# Nanobody substitutions against a rhodanese-like protein

The target is a rhodanese-like domain-containing protein from Flavobacteriaceae.

Target sequence: MNRRAILFLMSLVPFLMVSCNSQDEGGITNIDKATVKAKVIGKEVQWLDVRTPQEYNDGHIDDAMNFDINGASFMEQINTLDKNKPVYLYCQMGGRSTRAAEILKQEGFKEIYNYKGGYTDWSSED

Starting nanobody, numbered sequentially along the chain: EVQLLESGGGLVQPGGSLRLSCAASGFKFSTDFHSWVRQAPGKGPEWVSGINAGMDLHYYAASVKGRFTISRDNSKNTLYLQMNSLRAEDTAVYYCARSGRWASIHRGAPRGQGTLVTVSS

Folding the sequences together gives this model.
């Protein structure tokens, strides 16, 4: 296959441009503990803990829903959420929640807030 | 005021069936997203099934797929869970929950008390 035709066919760029447009239309925003306290705690928002059930049962933030990113039901669980409303998510230290945020973005969620500090940051003071 | 009232639980033998109901006031199921969640004694909450109100799409945990059916009746503002082929491991308090929050299932919070299902010989 001719890579120069593919270069002009940087129509692959339209594919990447779709990814860029996703950021413009409500991409992923990283948030901190203060923002979680202000926007999530005690609020009626979509709040996800993407850790394992064991981690969740050992302690979690407020009334987060436990949707384990590695669990068999994760894709079905996120389909019960409203993709046109903000969704806030966290894990232990940001790795899993960053991956979950990308999955949500690919699945059409418009406004995604990732608490990268996670439960470790939440529980480290107070 | 948002209120959720679960009912239809009880004692049933293995292999039996129950139908749970969740009556809502203060909001409409037709415009919101809902789940059934259960909590067995000494265990954490387990998501069981959910419905996407706008799309009328039904979702199930692998543990209940093929045995449980979620449905709703918008004219009665009521969510249902039909449970067939019940097993001992289905024993739990069952809650309905609005999308976004499960706090009520941890503490028996004011939005719903849950309904107990006991599957025992």
């Amino acid at each position: 296959m001719n890579r120069r035709a593919i270069l002009f066919l940087m129509s692959l760029v339209p594919f990447l441009m779709v990814s860029c447009n996703s950021q413009d239309e409500g991409g992923i925003t990283n948030i901190d503990k203060a923002t979680v306290k202000a926007k999530v705690i005690g609020k009626e928002v979509q709040w996800l803990d993407v850790r394992t059930p064991q981690e969740y049962n050992d302690g979690h933030i407020d009334d987060a829903m436990n949707f384990d990113i590695n669990g068999a039901s994760f894709m079905e669980q996120i389909n019960t959420l409203d993709k046109n409303k903000p969704v806030y998510l966290y894990c232990q230290m940001g790795g899993r929640s960053t991956r979950a945020a990308e999955i949500l973005k690919q699945e059409g969620f418009k406004e995604i807030y990732n608490y990268k500090g996670g439960y470790t940051d939440w529980s480290s003071e107070d | 005021e948002v209120q959720l009232l679960e009912s239809g639980g009880g004692l049933v033998q293995p292999g039996g069936s129950l139908r749970l109901s969740c009556a809502a006031s203060g909001f409409k199921f037709s415009t919101d997203f809902h789940s059934w969640v259960r909590q067995a004694p000494g265990k954490g909450p387990e998501w069981v099934s959910g419905i996407n109100a706008g799309m009328d799409l039904h979702y199930y945990a692998a543990s209940v797929k093929g045995r449980f059916t979620i449905s709703r009746d918008n004219s009665k503002n009521t969510l249902y869970l039909q449970m067939n082929s019940l097993r001992a491991e289905d024993t739990a308090v069952y809650y309905c929950a609005r999308s976004g929050r499960w706090a009520s299932i941890h503490r028996g919070a004011p939005r719903g008390q849950g309904t107990l299902v006991t599957v025992s010989s």

All structures and changes in binding described here come from computation, not measurement.

1. With A53->P in CDR2 and R101->I in CDR3, predicted affinity rises. Position 53 makes no lasting contact before or after. I101 gives up arginine's salt bridges to target D62 and D63 and rests against target E44 and V45, while binder G44 gains a backbone hydrogen bond to target N57. The contacts do not readily explain the gain, and neither substitution can be credited alone. This mutant becomes the parent sequence.

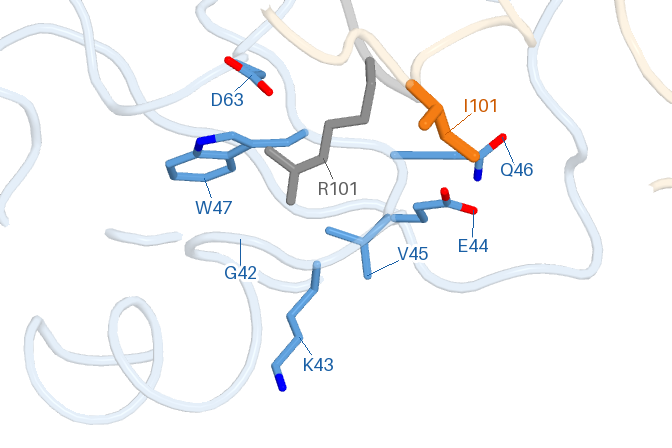
R101->I near target E44, V45 and D63, with the old side chain gray, the new one orange and target residues blue. In every panel, a dashed line is a polar contact in that particular model; the description keeps to bonds found in a majority of the models.

2. The combination F33->I, Y59->H, S99->R and G100->D is predicted to be strongly deleterious. In the parent sequence, F33, Y59 and S99 all meet target T80, and G100 lies close to target V45 through W47. The mutant cannot be placed reliably, but larger, charged residues at 99 and 100 may crowd this close approach.

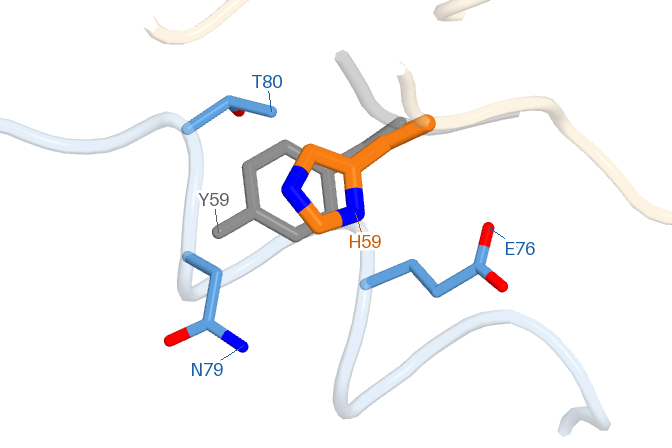
Y59->H beside target E76, N79 and T80.

3. When I101->R is paired with S104->M, predicted affinity falls. R101 recovers its salt bridges to target D62 and D63. However, M104 lies against target E44 without serine's backbone hydrogen bond to target D63, and binder R111 loses its salt bridge to E44. These losses may outweigh the restored charge pairing.

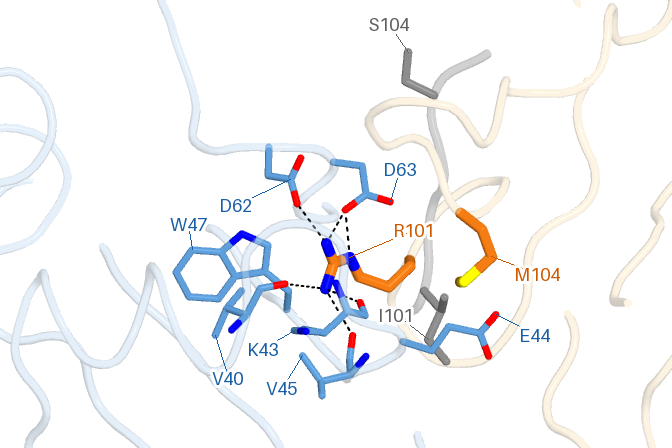
I101->R and S104->M with target E44, W47, D62 and D63.

4. For S99->G with R107->Y, predicted affinity is much lower. G99 loses the hydrogen bond to the backbone of target T80. Y107 cannot replace arginine's salt bridges to target D62 and D63, and meets target M65, F67 and T80 in a different binding orientation. Either lost anchor could underlie the rearrangement.

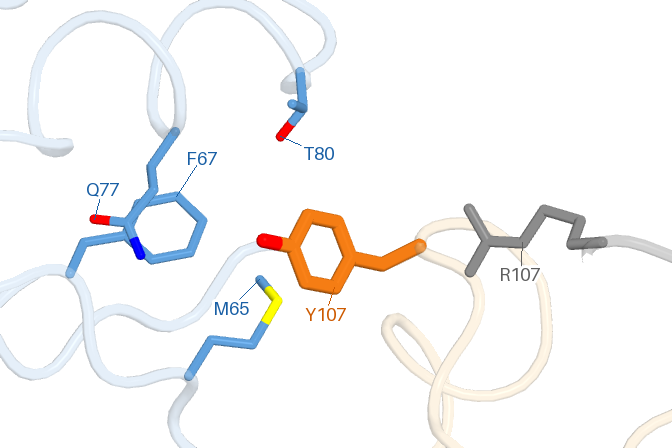
R107->Y near target M65, F67 and T80, with the old binder superimposed on the new pose.

5. The mutant carrying F33->Y, G50->D, Y59->F and I101->M has far lower predicted affinity, and no dependable model of its complex emerges. Binder F33, G50 and Y59 surround target T80 in the parent sequence. An aspartate at 50 might bury a charge there, although its effect cannot be separated from the others.

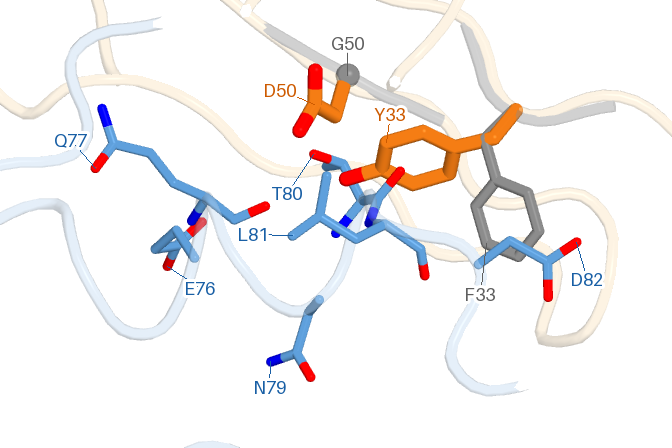
F33->Y and G50->D overlaid on the parent pose, near target N79, T80, L81 and D82.

6. With S104->M alone, predicted affinity falls steeply. S104 hydrogen bonds through its backbone to target D63, whereas the mutant has no well-defined binding position. The milder loss in mutant 3 suggests that M104 is better tolerated with arginine at 101 than with isoleucine.

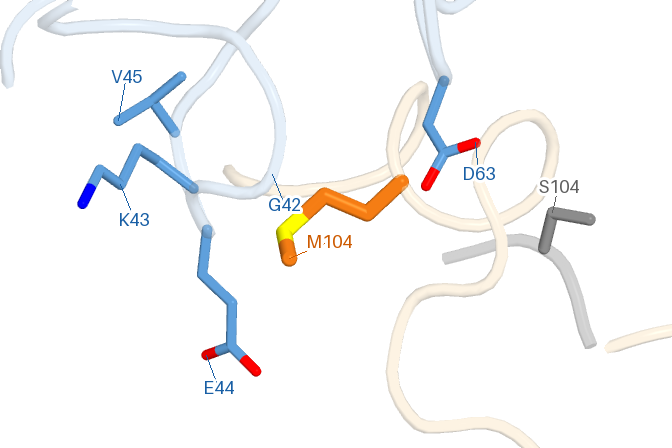
S104->M overlaid on the parent pose, near target G42, K43, E44 and D63.

7. The CDR2 substitution G54->R is predicted to be deleterious. Glycine makes no persistent contact, and arginine adds a salt bridge to target D82, but the bridge from binder R111 to target E44 disappears. A new ion pair may not repay the cost of stripping water from its charges, particularly when another is lost.

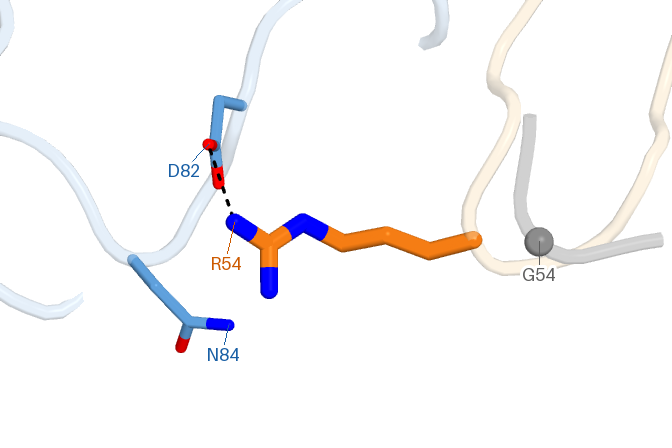
G54->R with target D82 and N84.

8. Combining F33->I, I51->V, I101->R and S104->M gives higher predicted affinity. R101 pairs with target D62 and D63 and hydrogen bonds to the backbone of target V40, K43 and V45. M104 covers target G42 through E44 while keeping the backbone bond to D63. I33 leaves the target T80, L81 and D82 patch, which binder P53 now occupies, and V51, like isoleucine, only grazes T80. Because this mutant differs from mutant 3 only at 33 and 51, that pair accounts for the reversal, perhaps by letting the loops settle differently. All four substitutions enter the parent sequence.

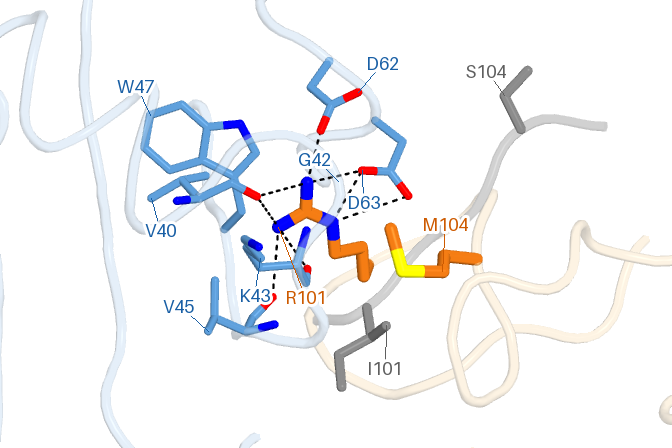
I101->R and S104->M among target V40, G42, K43, D62 and D63.

9. On substituting R101->F, predicted affinity falls sharply, and the nanobody's placement becomes uncertain. A phenyl ring offers neither the charge that complements target D62 and D63 nor hydrogen bond donors for the target backbone around K43. Arginine's polar end therefore appears important in this parent sequence.

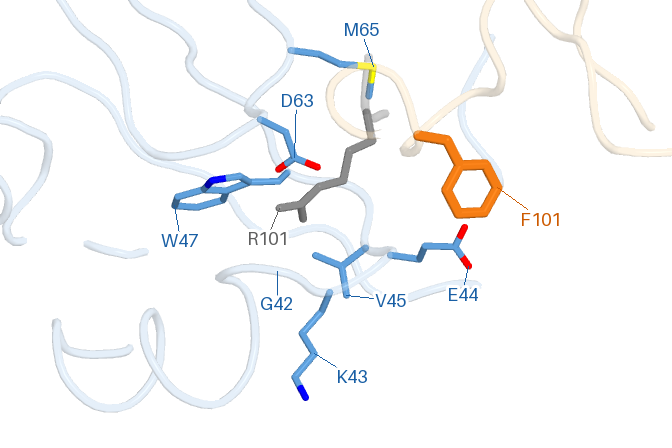
R101->F near target K43, V45, W47 and D63.

10. Together, G50->T, Y59->V, R101->N and R107->I are predicted to be highly deleterious. With no trustworthy complex to inspect, the explanation rests on the old contacts. Asparagine cannot form R101's salt bridges, and valine probably covers less of target E76, N79 and T80 than tyrosine does.

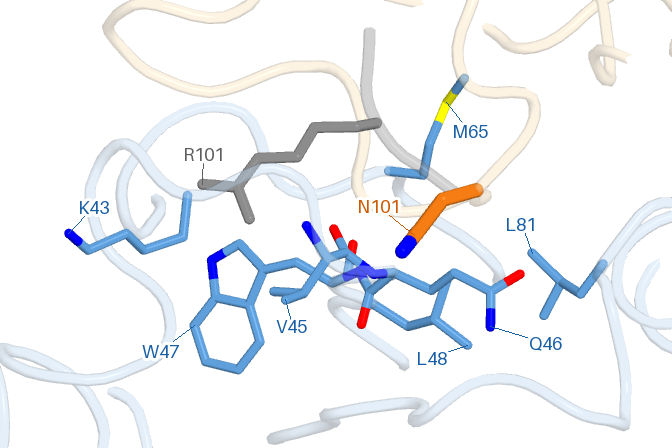
R101->N overlaid on the parent pose, near target V45, Q46, W47 and M65.

11. The single substitution N52->G is predicted to be beneficial. Asparagine's hydrogen bond to the backbone of target N79 is lost, and glycine only brushes target N79 and T80. Binder S99 now settles against T80, while binder P53 withdraws from target T80 and D82. Removing the side chain may allow a better fit that is worth more than the bond. G52 joins the parent sequence.

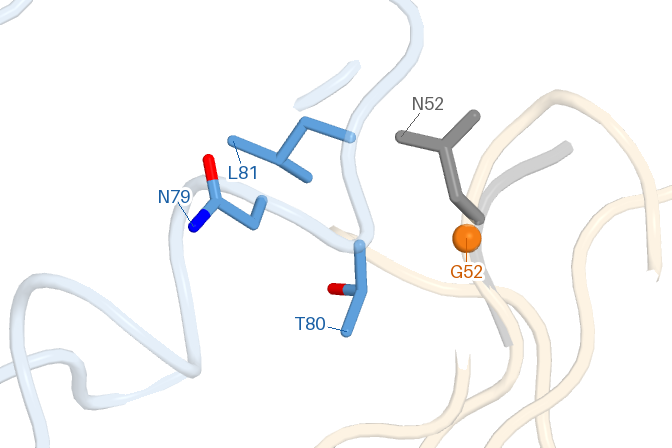
N52->G beside target N79, T80 and L81.

12. With R98->I, R101->Y, W102->Y and M104->D, all in CDR3, predicted affinity is far lower and the binding mode is unresolved. In the parent sequence, R101, W102 and M104 all engage target D63. Removing positive charges and adding a negative one plausibly suits the acidic target residues E44, D62 and D63 poorly.

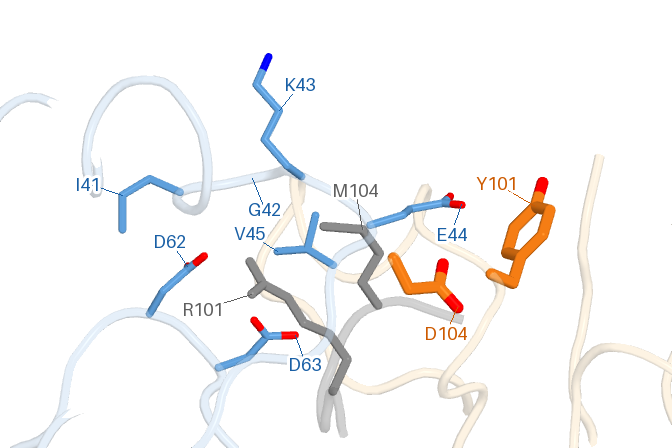
R101->Y and M104->D overlaid on the parent pose, near target E44, D62 and D63.

13. The set V51->D, Y59->W, R101->S and R107->Y greatly lowers predicted affinity, leaving no credible bound arrangement. Serine lacks the reach and charge to pair with target D62 and D63. Position 51 scarcely meets the target and usually faces a nanobody's core, so aspartate there may also disturb the fold.

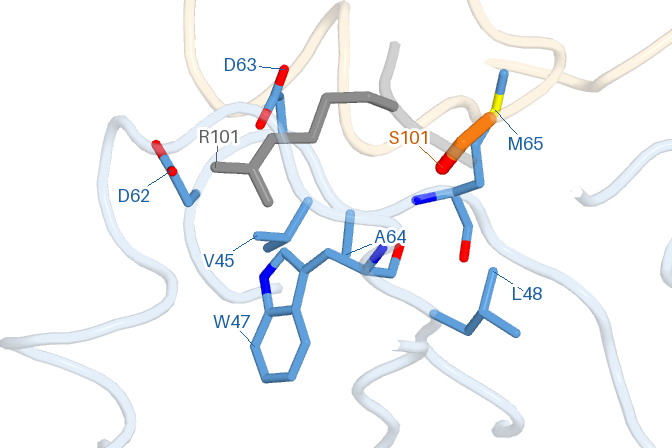
R101->S overlaid on the parent pose, near target W47, D62 and D63.

14. When R101->F accompanies W102->G, predicted affinity falls a long way. F101 rests on target E44 without arginine's polar contacts. G102 loses tryptophan's packing against target D63 and M65, along with the backbone bond to D63. Backbone bonds from binder G100 to target W47 and binder A103 to target D63 also vanish, suggesting that the replaced side chains help position the whole loop.

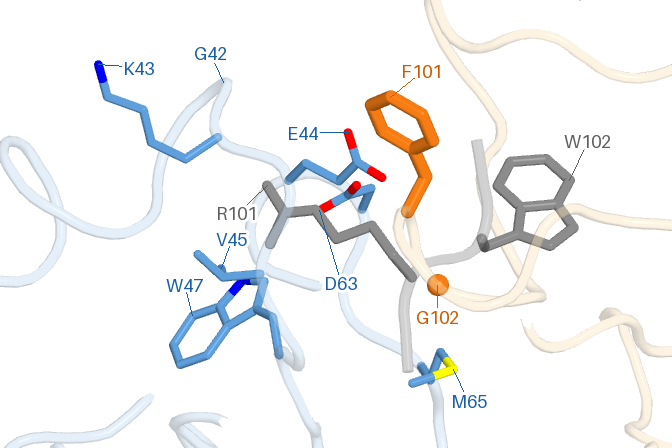
R101->F and W102->G with target E44, W47, D63 and M65.

15. The pair G100->A and W102->G is predicted to be severely deleterious. A100 touches target M65, but the backbone bonds from these positions to target W47 and D63 are gone. The nanobody shifts, and its S99 loses the hydrogen bond to target T80. Added bulk at 100, lost bulk at 102, or both may misalign the backbones.

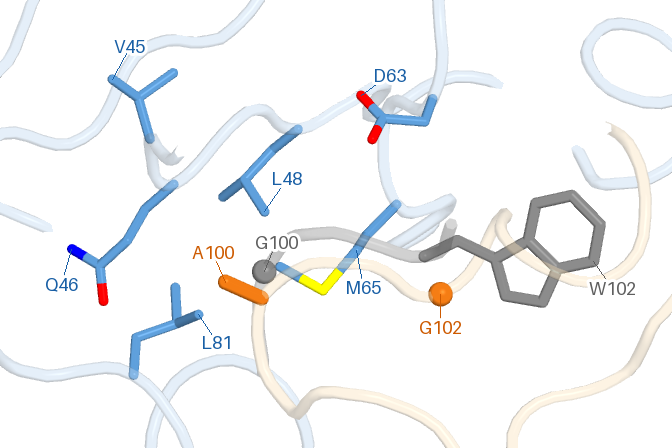
G100->A and W102->G near target Q46, D63 and M65.

16. For I33->W with R101->Q, predicted affinity is much lower, and no convincing pose is found. Glutamine can donate hydrogen bonds but has no charge to offer target D62 and D63. Tryptophan may also be too large where I33 only skims target T80 and D82.

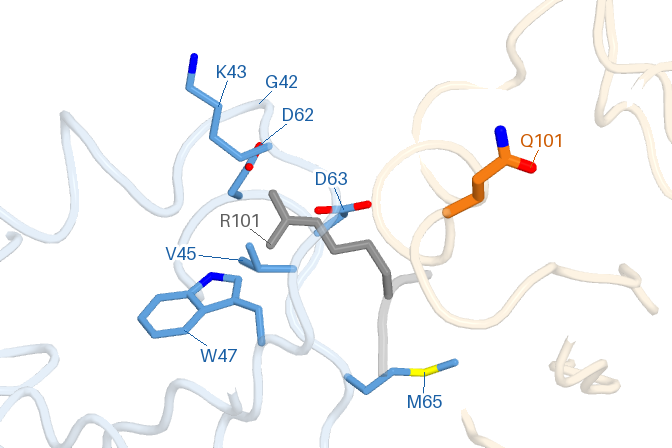
R101->Q overlaid on the parent pose, near target K43, W47, D62 and D63.

17. With S99->G and G100->A, predicted affinity falls markedly. G99 gives up serine's hydrogen bond and packing at target T80. A100 leans on target Q46 in place of glycine's backbone bond to target W47, and binder G108 loses its bond to target E44. Even small side-chain changes seem to upset this closely fitted segment.

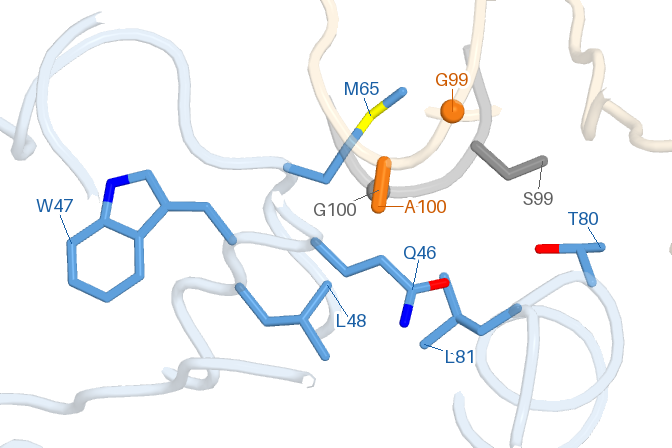
G100->A and S99->G with target Q46, W47, M65 and T80.

The best design is mutant 11, whose predicted affinity is far higher than that of the starting nanobody and whose interface is modelled with confidence. It carries F33->I, I51->V, N52->G, A53->P and S104->M, with arginine restored at 101.

Final sequence: EVQLLESGGGLVQPGGSLRLSCAASGFKFSTDIHSWVRQAPGKGPEWVSGVGPGMDLHYYAASVKGRFTISRDNSKNTLYLQMNSLRAEDTAVYYCARSGRWAMIHRGAPRGQGTLVTVSS

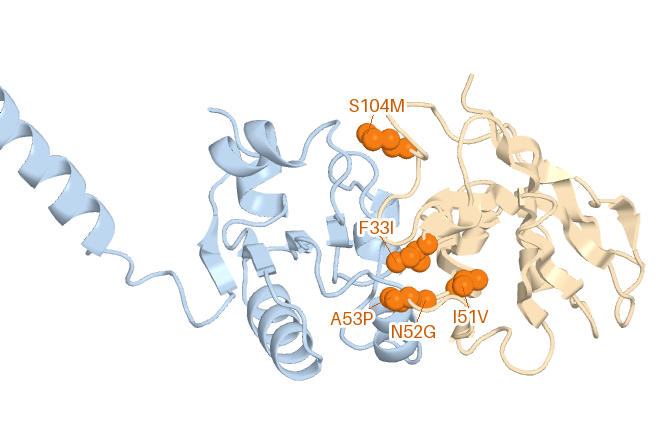
The final complex, with the target pale blue, the binder pale orange and side chains that differ from the start as orange spheres.

The predictions favor a CDR3 that lies close enough to hydrogen bond through its backbone to target E44, W47 and D63. On the binder, this means a small hydroxyl side chain at 99, glycine at 100, arginine at 101 for target D62 and D63, and tryptophan at 102 against target M65. Isoleucine is tolerated at 101 in an earlier background, and methionine at 104 is favored only in combination with R101, I33 and V51.

Along the target surface from E76 to T80, the modelled interface rests on aromatic binder residues W47 and Y59, with binder K65 pairing with target E76. The predictions prefer glycine at binder position 52 and the smaller I33 and V51 as a pair. They disfavor phenylalanine at 101 and arginine at 54. On the less direct evidence of combined substitutions, they also disfavor aspartate at 50, 51 or 104, any side chain at 100, and glycine at 99 or 102.